The target is RNA 2',3'-cyclic phosphodiesterase from Priestia.

Target sequence: MSSSHYFIGIKLPKEINEQVHAWVQKYKKELPFKKFVHEEDYHITLAFLGETTNEILALLIKQLEENSKNVSSFKLVTLETGVFGSASKPRVFWLGVHHEENLFQLEQVVRTNCEKSGKKLESRPYRPHITLAKRFNEGDKGIEEKFIKNNDLQSLSWDVVEYQLVKINPSRTPKYEVVQNFSLNRGEEL

Starting binder sequence: MTKEEIDFIYDFAEDWIEQLQFSDEQYDKIMKIVKEVIKEDLFDGNKEAMLRFLEKVLKEIKKEQ

Computed backbone of the complex, before any changes:
Amino acid sequence: MSSSHYFIGIKLPKEINEQVHAWVQKYKKELPFKKFVHEEDYHITLAFLGETTNEILALLIKQLEENSKNVSSFKLVTLETGVFGSASKPRVFWLGVHHEENLFQLEQVVRTNCEKSGKKLESRPYRPHITLAKRFNEGDKGIEEKFIKNNDLQSLSWDVVEYQLVKINPSRTPKYEVVQNFSLNRGEEL
Amino acid sequence: MTKEEIDFIYDFAEDWIEQLQFSDEQYDKIMKIVKEVIKEDLFDGNKEAMLRFLEKVLKEIKKEQ
């Protein structure tokens, strides 16, 4: 295979991963999904690249290294769980984050540099989230209402000081491999 | 197809579906195609050919927006 699949995203700190994972494991038998994200694979996606050649990757890495210093680091705070799809047929179970303007700024910088490198990205509004589980178990009656807008994981927080270019290794667990790290501008008063 | 190969196809398709936030209609189209690939064993276990085919399908369905 001459190329691989990638995304750009923000990995969570180990201690946040552990807390999220512990909660998911507590309720796993009540969650109607066949695939649970490994605790080392939790992330917030900034851009999905799909199949990307080494030539495009090299250009993108250079551009992101140059332009990431123009984005200030910021704090993220978890909010509530929810689903994409419906309660009777949920596609994705996720943990949300409070709105943070610098996260949207970062997404825009990443988008602009991906497009300059030749990638055509998704045009829909950015909806930041942390995927916890996917692939609905079609024999199930759906997800219980208590997991929609559930607040048990709210108010976990961390400073985002970097983000990553990530290679997807579909048959592995954990399947996301960091291939490049990009530092944000850290203010002295953080 | 083996259980491992089936999981591989679903994992690939699910990453695309989740990351690109397809509509419910698009999701249904994708999953129908994924299920047919699995049911008919269309690629005889050739993972690279499966990924190339599925990527083309996902890109075409995305364009239909």

All structures and binding effects here are computed estimates that await experimental confirmation.

The first trial combines Glu14Asp, Asp15Asn and Gln21Val in the starting binder, the initial template. On the target, first-helix residue Glu14 pairs with Arg135, its neighbour Asp15 with Lys134 and Lys175, and loop residue Gln21 touches Arg124 and Arg127. Our model suggests that recognition is essentially unaffected, and the template stays. Asp14 keeps its salt bridge, Asn15 hydrogen-bonds to Lys175, and Val21 meets Phe84. Binder Glu18 takes over the pairing with Lys134, perhaps compensating for the lost charge.

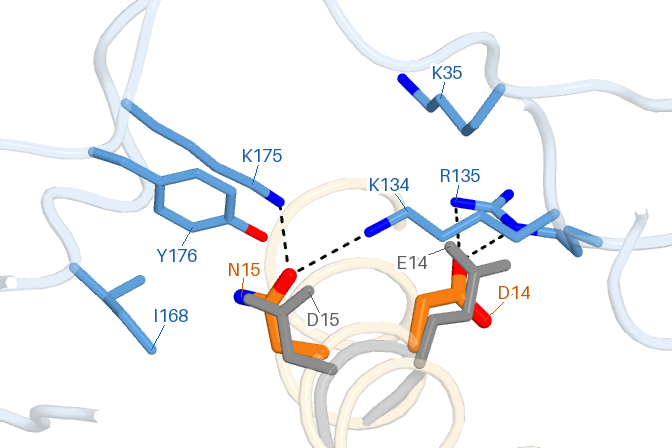
Asp15Asn and Glu14Asp near target Lys134, Arg135 and Lys175, with old side chains gray, new ones orange and target residues blue. Here and below, any dashes link polar atoms that lie close in one sampled model; the discussion ignores those that don't recur across predictions.

Tyr10Phe, Glu18Lys and Leu20His replace first-helix residues that touch, respectively, target Arg135, the Val92/His129/Thr131 patch and Phe48. Introduced into the template, they produce a large predicted loss in binding. No reliable pose emerges, so the cause is uncertain.

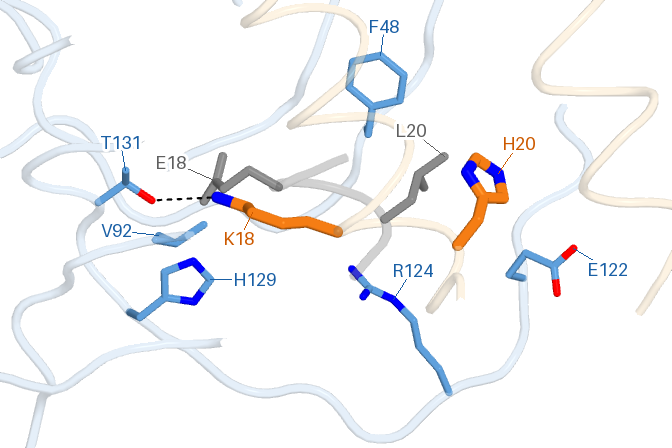
Glu18Lys and Leu20His near target Phe48, His129 and Thr131.

Phe12Asn, Asp15Lys and Glu18Lys alter a ring lying against target His5 and the acids facing Lys134 and His129. They yield a binder expected to grip far less firmly, again without a dependable pose. Lysines may be repelled by this basic surface, though no substitution is isolated.

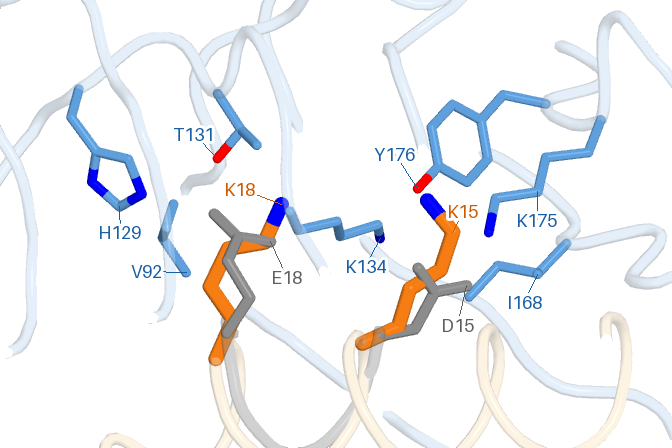
Asp15Lys and Glu18Lys, overlaid on the template's pose, near target His129, Lys134 and Lys175.

Lys62Phe replaces a third-helix lysine that pairs with target Glu122 but lies near the like-charged Arg124. The variant is thought to be about as able to bind, and is not retained. Phe62 rests against target Lys120, Leu121 and Glu122, so packing may offset the missing salt bridge.

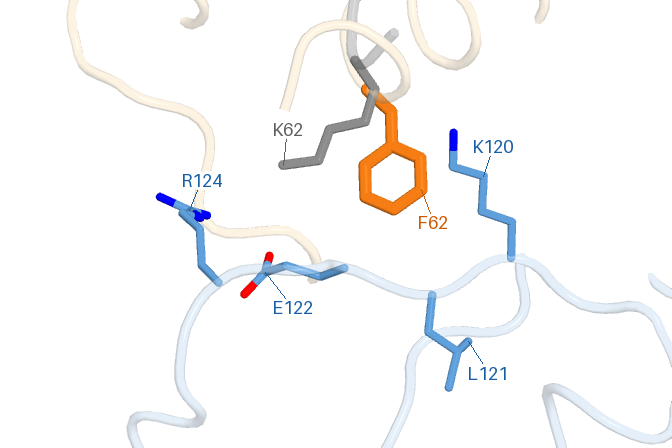
Lys62Phe beside target Lys120, Leu121, Glu122 and Arg124.

The binder is next altered by Asp7Glu, lengthening a first-helix acid paired with target Arg135. Its predicted grip is kept much as it was, and Asp7 stays. Glu7 makes the same salt bridge, suggesting that either length serves.

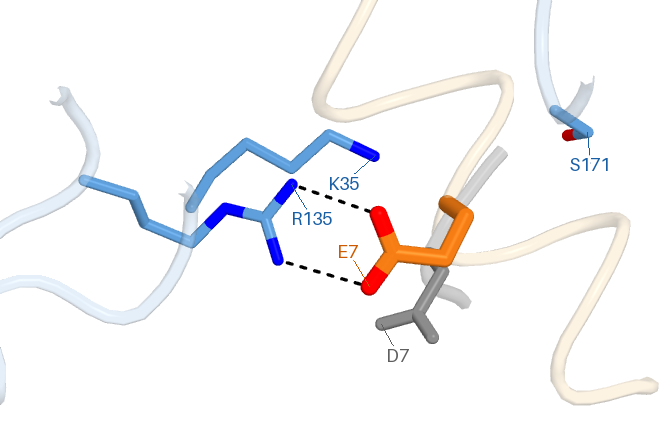
Asp7Glu near target Lys35 and Arg135.

Phe12Ile, Asp15Gly and Gln21Asn change the binder's contacts with target His5, Lys134/Lys175 and Arg124/Arg127, respectively. The thing to know about this trio is that it greatly strengthens the predicted interaction and becomes the template. Ile12 touches both His5 and Phe48, Gly15 gives up the salt bridges, and Asn21 lies against Arg124 while hydrogen-bonding to Arg127. Binder Phe8 gains target His5 and Ile168, and binder Trp16 gains Leu49. Smaller side chains may let the first helix seat more snugly, but the credit belongs to the group.

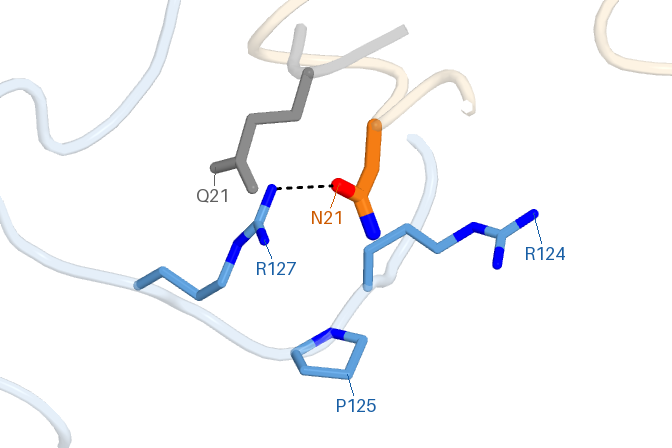
Gln21Asn beside target Arg124, Pro125 and Arg127.

Trp16Tyr shrinks the first-helix ring covering target Phe48, Leu49 and Gly50. Our model suggests that it severely hinders recognition. Tyr16 hydrogen-bonds to the backbone of target Glu51 but loses Leu49. The polar bond apparently cannot replace the broad face of the indole.

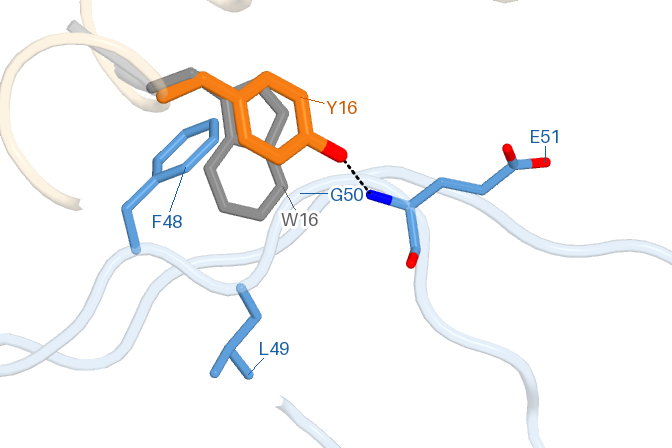
Trp16Tyr against target Phe48, Leu49, Gly50 and Glu51.

Tyr10Leu, Ile17Met and Gln19Pro all fall in the first helix. Tyr10 rests on target Arg135, Ile17 grazes Arg91, and Gln19 lies against Phe48 and hydrogen-bonds to its backbone. In the template they cause a large computed loss in binding. Leu10 still meets Arg135, Met17 finds no lasting partner, and Pro19 loses Phe48. Proline cannot donate a hydrogen bond and may distort the helix, making it a plausible suspect.

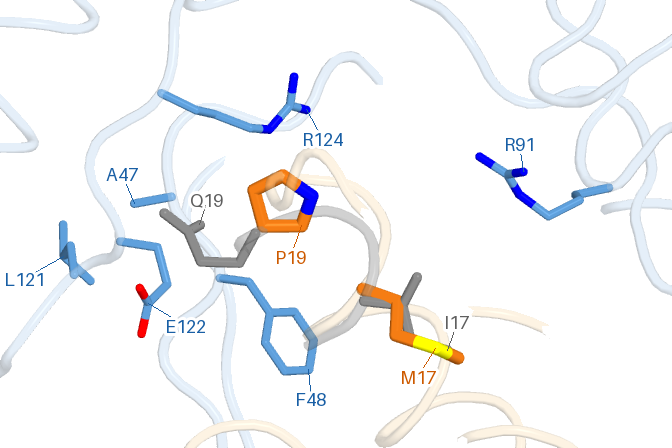
Gln19Pro and Ile17Met near target Phe48, Arg91 and Arg124.

Glu4Lys reverses a charge near the start of the first helix, where the binder only brushes target Pro170. It yields a binder predicted to grip about as firmly, and is set aside. Lys4 merely skims the loop from Pro170 to Thr173, probably too lightly to matter.

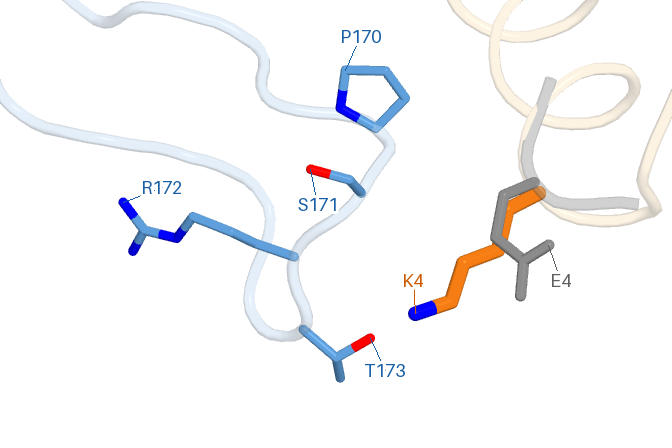
Glu4Lys beside target Pro170, Ser171, Arg172 and Thr173.

Asp11Glu extends a first-helix acid paired with target Lys134 and Lys175. The variant is thought to bind about as well, so Asp11 remains. Glu11 preserves the salt bridges and adds packing and a hydrogen bond with target Tyr176, to no evident benefit.

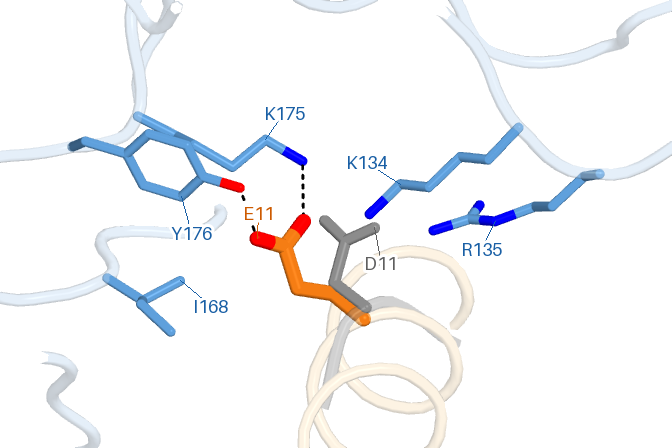
Asp11Glu near target Lys134, Lys175 and Tyr176.

The binder is then altered by Glu48Leu, at a third-helix position with no persistent target contact. Its modelled grip is thereby tightened, and this variant becomes the template. Leu48 packs against target Ser3, while binder Asp7 gains a salt bridge to Lys175, and binder Asp11 and Glu14 gain bridges to Arg135. A nonpolar contact replacing an idle charge may steady the whole interface.

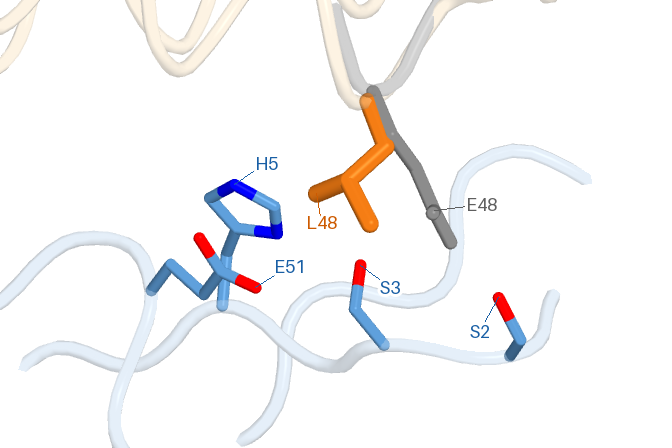
Glu48Leu near target Ser3, His5 and Glu51.

Trp16Tyr, Gln19Asn and Lys62Phe come together. Trp16 covers target Phe48 to Gly50, Gln19 touches Phe48, Leu121 and Arg124, and Lys62 now has no regular partner. The main point is that they greatly weaken the predicted interaction. Tyr16 loses Leu49, Asn19 shifts to Arg127 and His129, and Phe62 scarcely reaches Glu122. Reduced coverage around target Phe48 is a likely contributor.

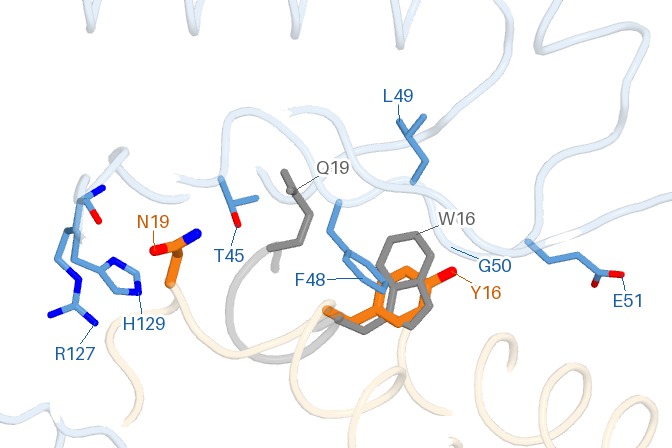
Gln19Asn and Trp16Tyr near target Phe48, Arg127 and His129, with the old binder overlaid on the new pose.

Trp16Tyr is tried alone in the Leu48 template, where the indole still spans target Phe48 to Gly50. Our model suggests that it plainly hinders recognition, though less than before. Tyr16 again trades Leu49 for the backbone of target Glu51, and binder Phe8 loses His5, consistent with poorer packing.

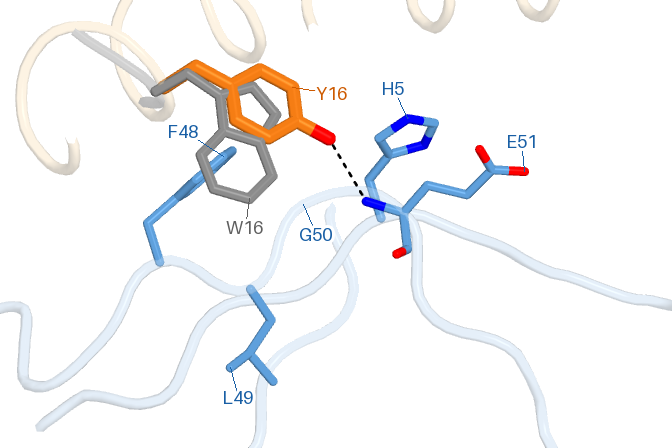
Trp16Tyr near target His5, Phe48, Leu49 and Glu51.

Glu4Lys and Ile17Ala now accompany Trp16Tyr and its change at the target's Phe48 patch. Glu4 brushes target Pro170 and Ser171, while Ile17 makes no sustained contact. Together they produce no net change in predicted binding, and the template stands. Tyr16 still misses Leu49, but Lys4 hydrogen-bonds to target Thr173, and binder Gln19 and Lys62 engage Glu122. These gains may offset the smaller ring, although neither companion can be credited alone.

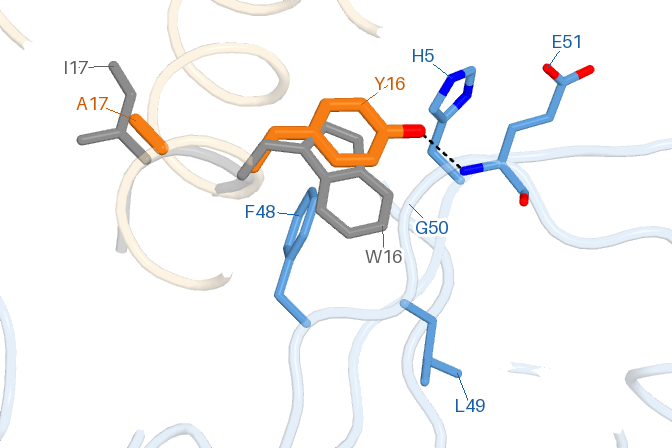
Trp16Tyr and Ile17Ala near target Phe48, Leu49, Gly50 and Glu51.

Phe8Lys replaces the first-helix ring nestled against target His5, Ile168 and Pro170. It yields a binder expected to grip far less firmly, with no trustworthy pose. A flexible, charged chain probably suits this largely nonpolar patch poorly.

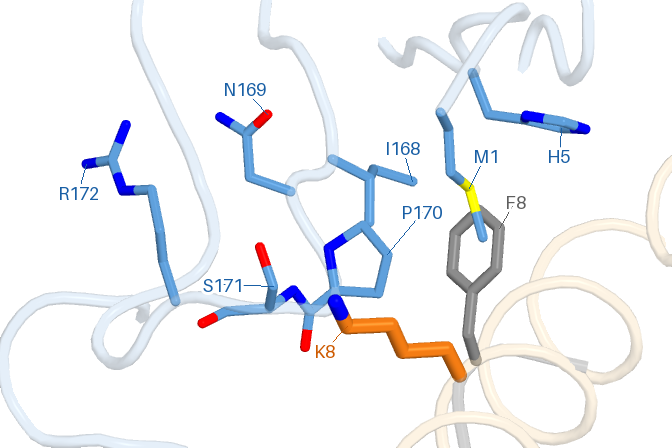
Phe8Lys, overlaid on the template's pose, near target His5, Ile168 and Pro170.

Phe8Glu changes the same ring, alongside Phe22Tyr in the loop and Tyr27Phe in the second helix, where the old residues respectively graze and rest on target Arg91. The variant is thought to be plainly less able to bind. Tyr22 makes a backbone hydrogen bond with Arg91 and Phe27 still packs there, but Glu8 retains only Pro170. Lost packing at position 8 is a likely, though not isolated, cause.

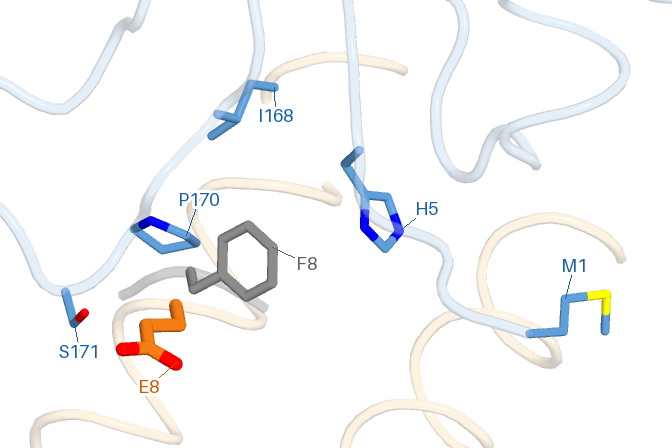
Phe8Glu beside target His5, Ile168 and Pro170.

The binder is altered by Asn21Glu, Tyr27Phe and Leu51Pro, at residues that lie against target Arg124, rest on Arg91 and lightly touch His5, respectively. Its computed grip is thereby greatly loosened. Glu21 forms salt bridges with Arg124 and Arg127, and Phe27 keeps Arg91, but Pro51 leaves His5 and binder Gln19 loses Phe48. Proline may disrupt the third helix, outweighing the new charge pairs.

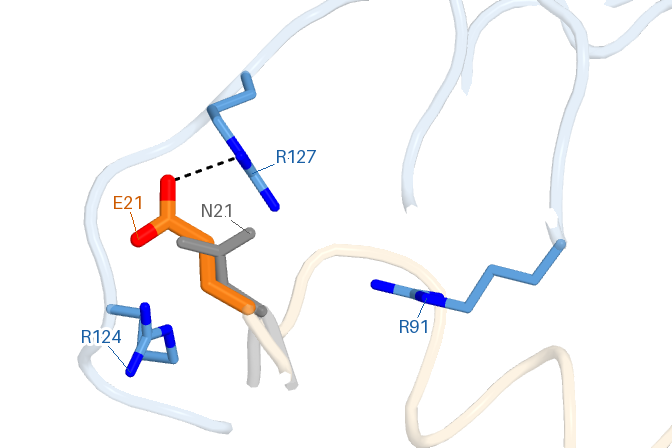
Asn21Glu near target Arg124 and Arg127, with the old binder overlaid on the new pose.

Leu51Ile reshapes the third-helix side chain that skims target His5. The thing to know is that it sharply weakens the predicted interaction. Ile51 actually packs against His5, yet binder Asp7, Asp11 and Glu14 lose the salt bridges that arrived with Leu48. The local contact does not explain the loss; branching close to the backbone may disturb how the helices fit together.

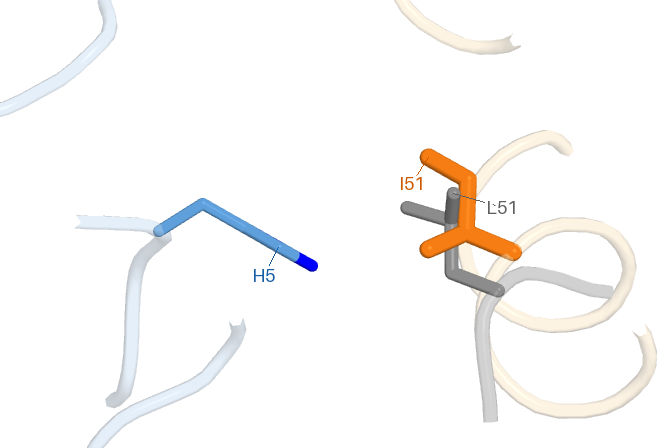
Leu51Ile beside target His5.

The best design overall carries Phe12Ile, Asp15Gly, Gln21Asn and Glu48Leu. It is predicted to bind far better than the starting binder, with a confidently modelled interface.

Final binder sequence: MTKEEIDFIYDIAEGWIEQLNFSDEQYDKIMKIVKEVIKEDLFDGNKLAMLRFLEKVLKEIKKEQ

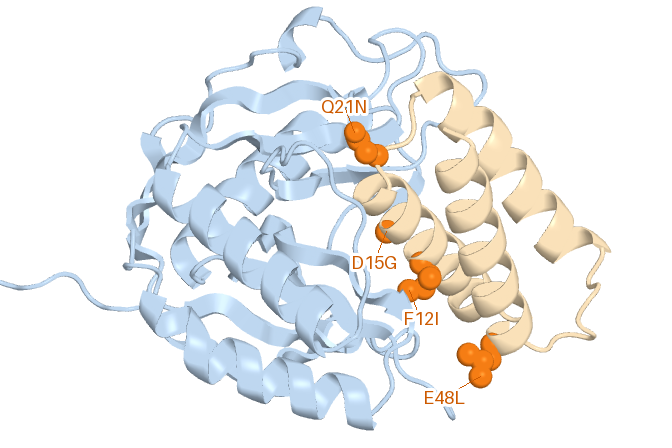
The final complex, with the target pale blue, the binder pale orange and side chains that differ from the start as orange spheres.

The predictions favor a binder whose first helix lays nonpolar side chains across the target: Phe8 on His5, Ile168 and Pro170, Ile12 on His5 and Phe48, and Trp16 on Phe48, Leu49 and Gly50. Binder Gln19 adds packing and a backbone hydrogen bond at Phe48. The compact Ile12, Gly15 and Asn21 are favored as a set, and the third helix does best with leucine at positions 48 and 51.

Acids at binder positions 7, 11 and 14 complement target Lys134, Arg135 and Lys175, with either aspartate or glutamate tolerated. Binder Asp24 and Tyr27 meet target Arg91, while positions 4 and 62 appear permissive. The predictions argue against a charge at position 8, isoleucine at 51 and, in most settings, tyrosine at 16. Less certainly, since they appear only in combinations, they disfavor lysine at 15 or 18 and proline within the helices.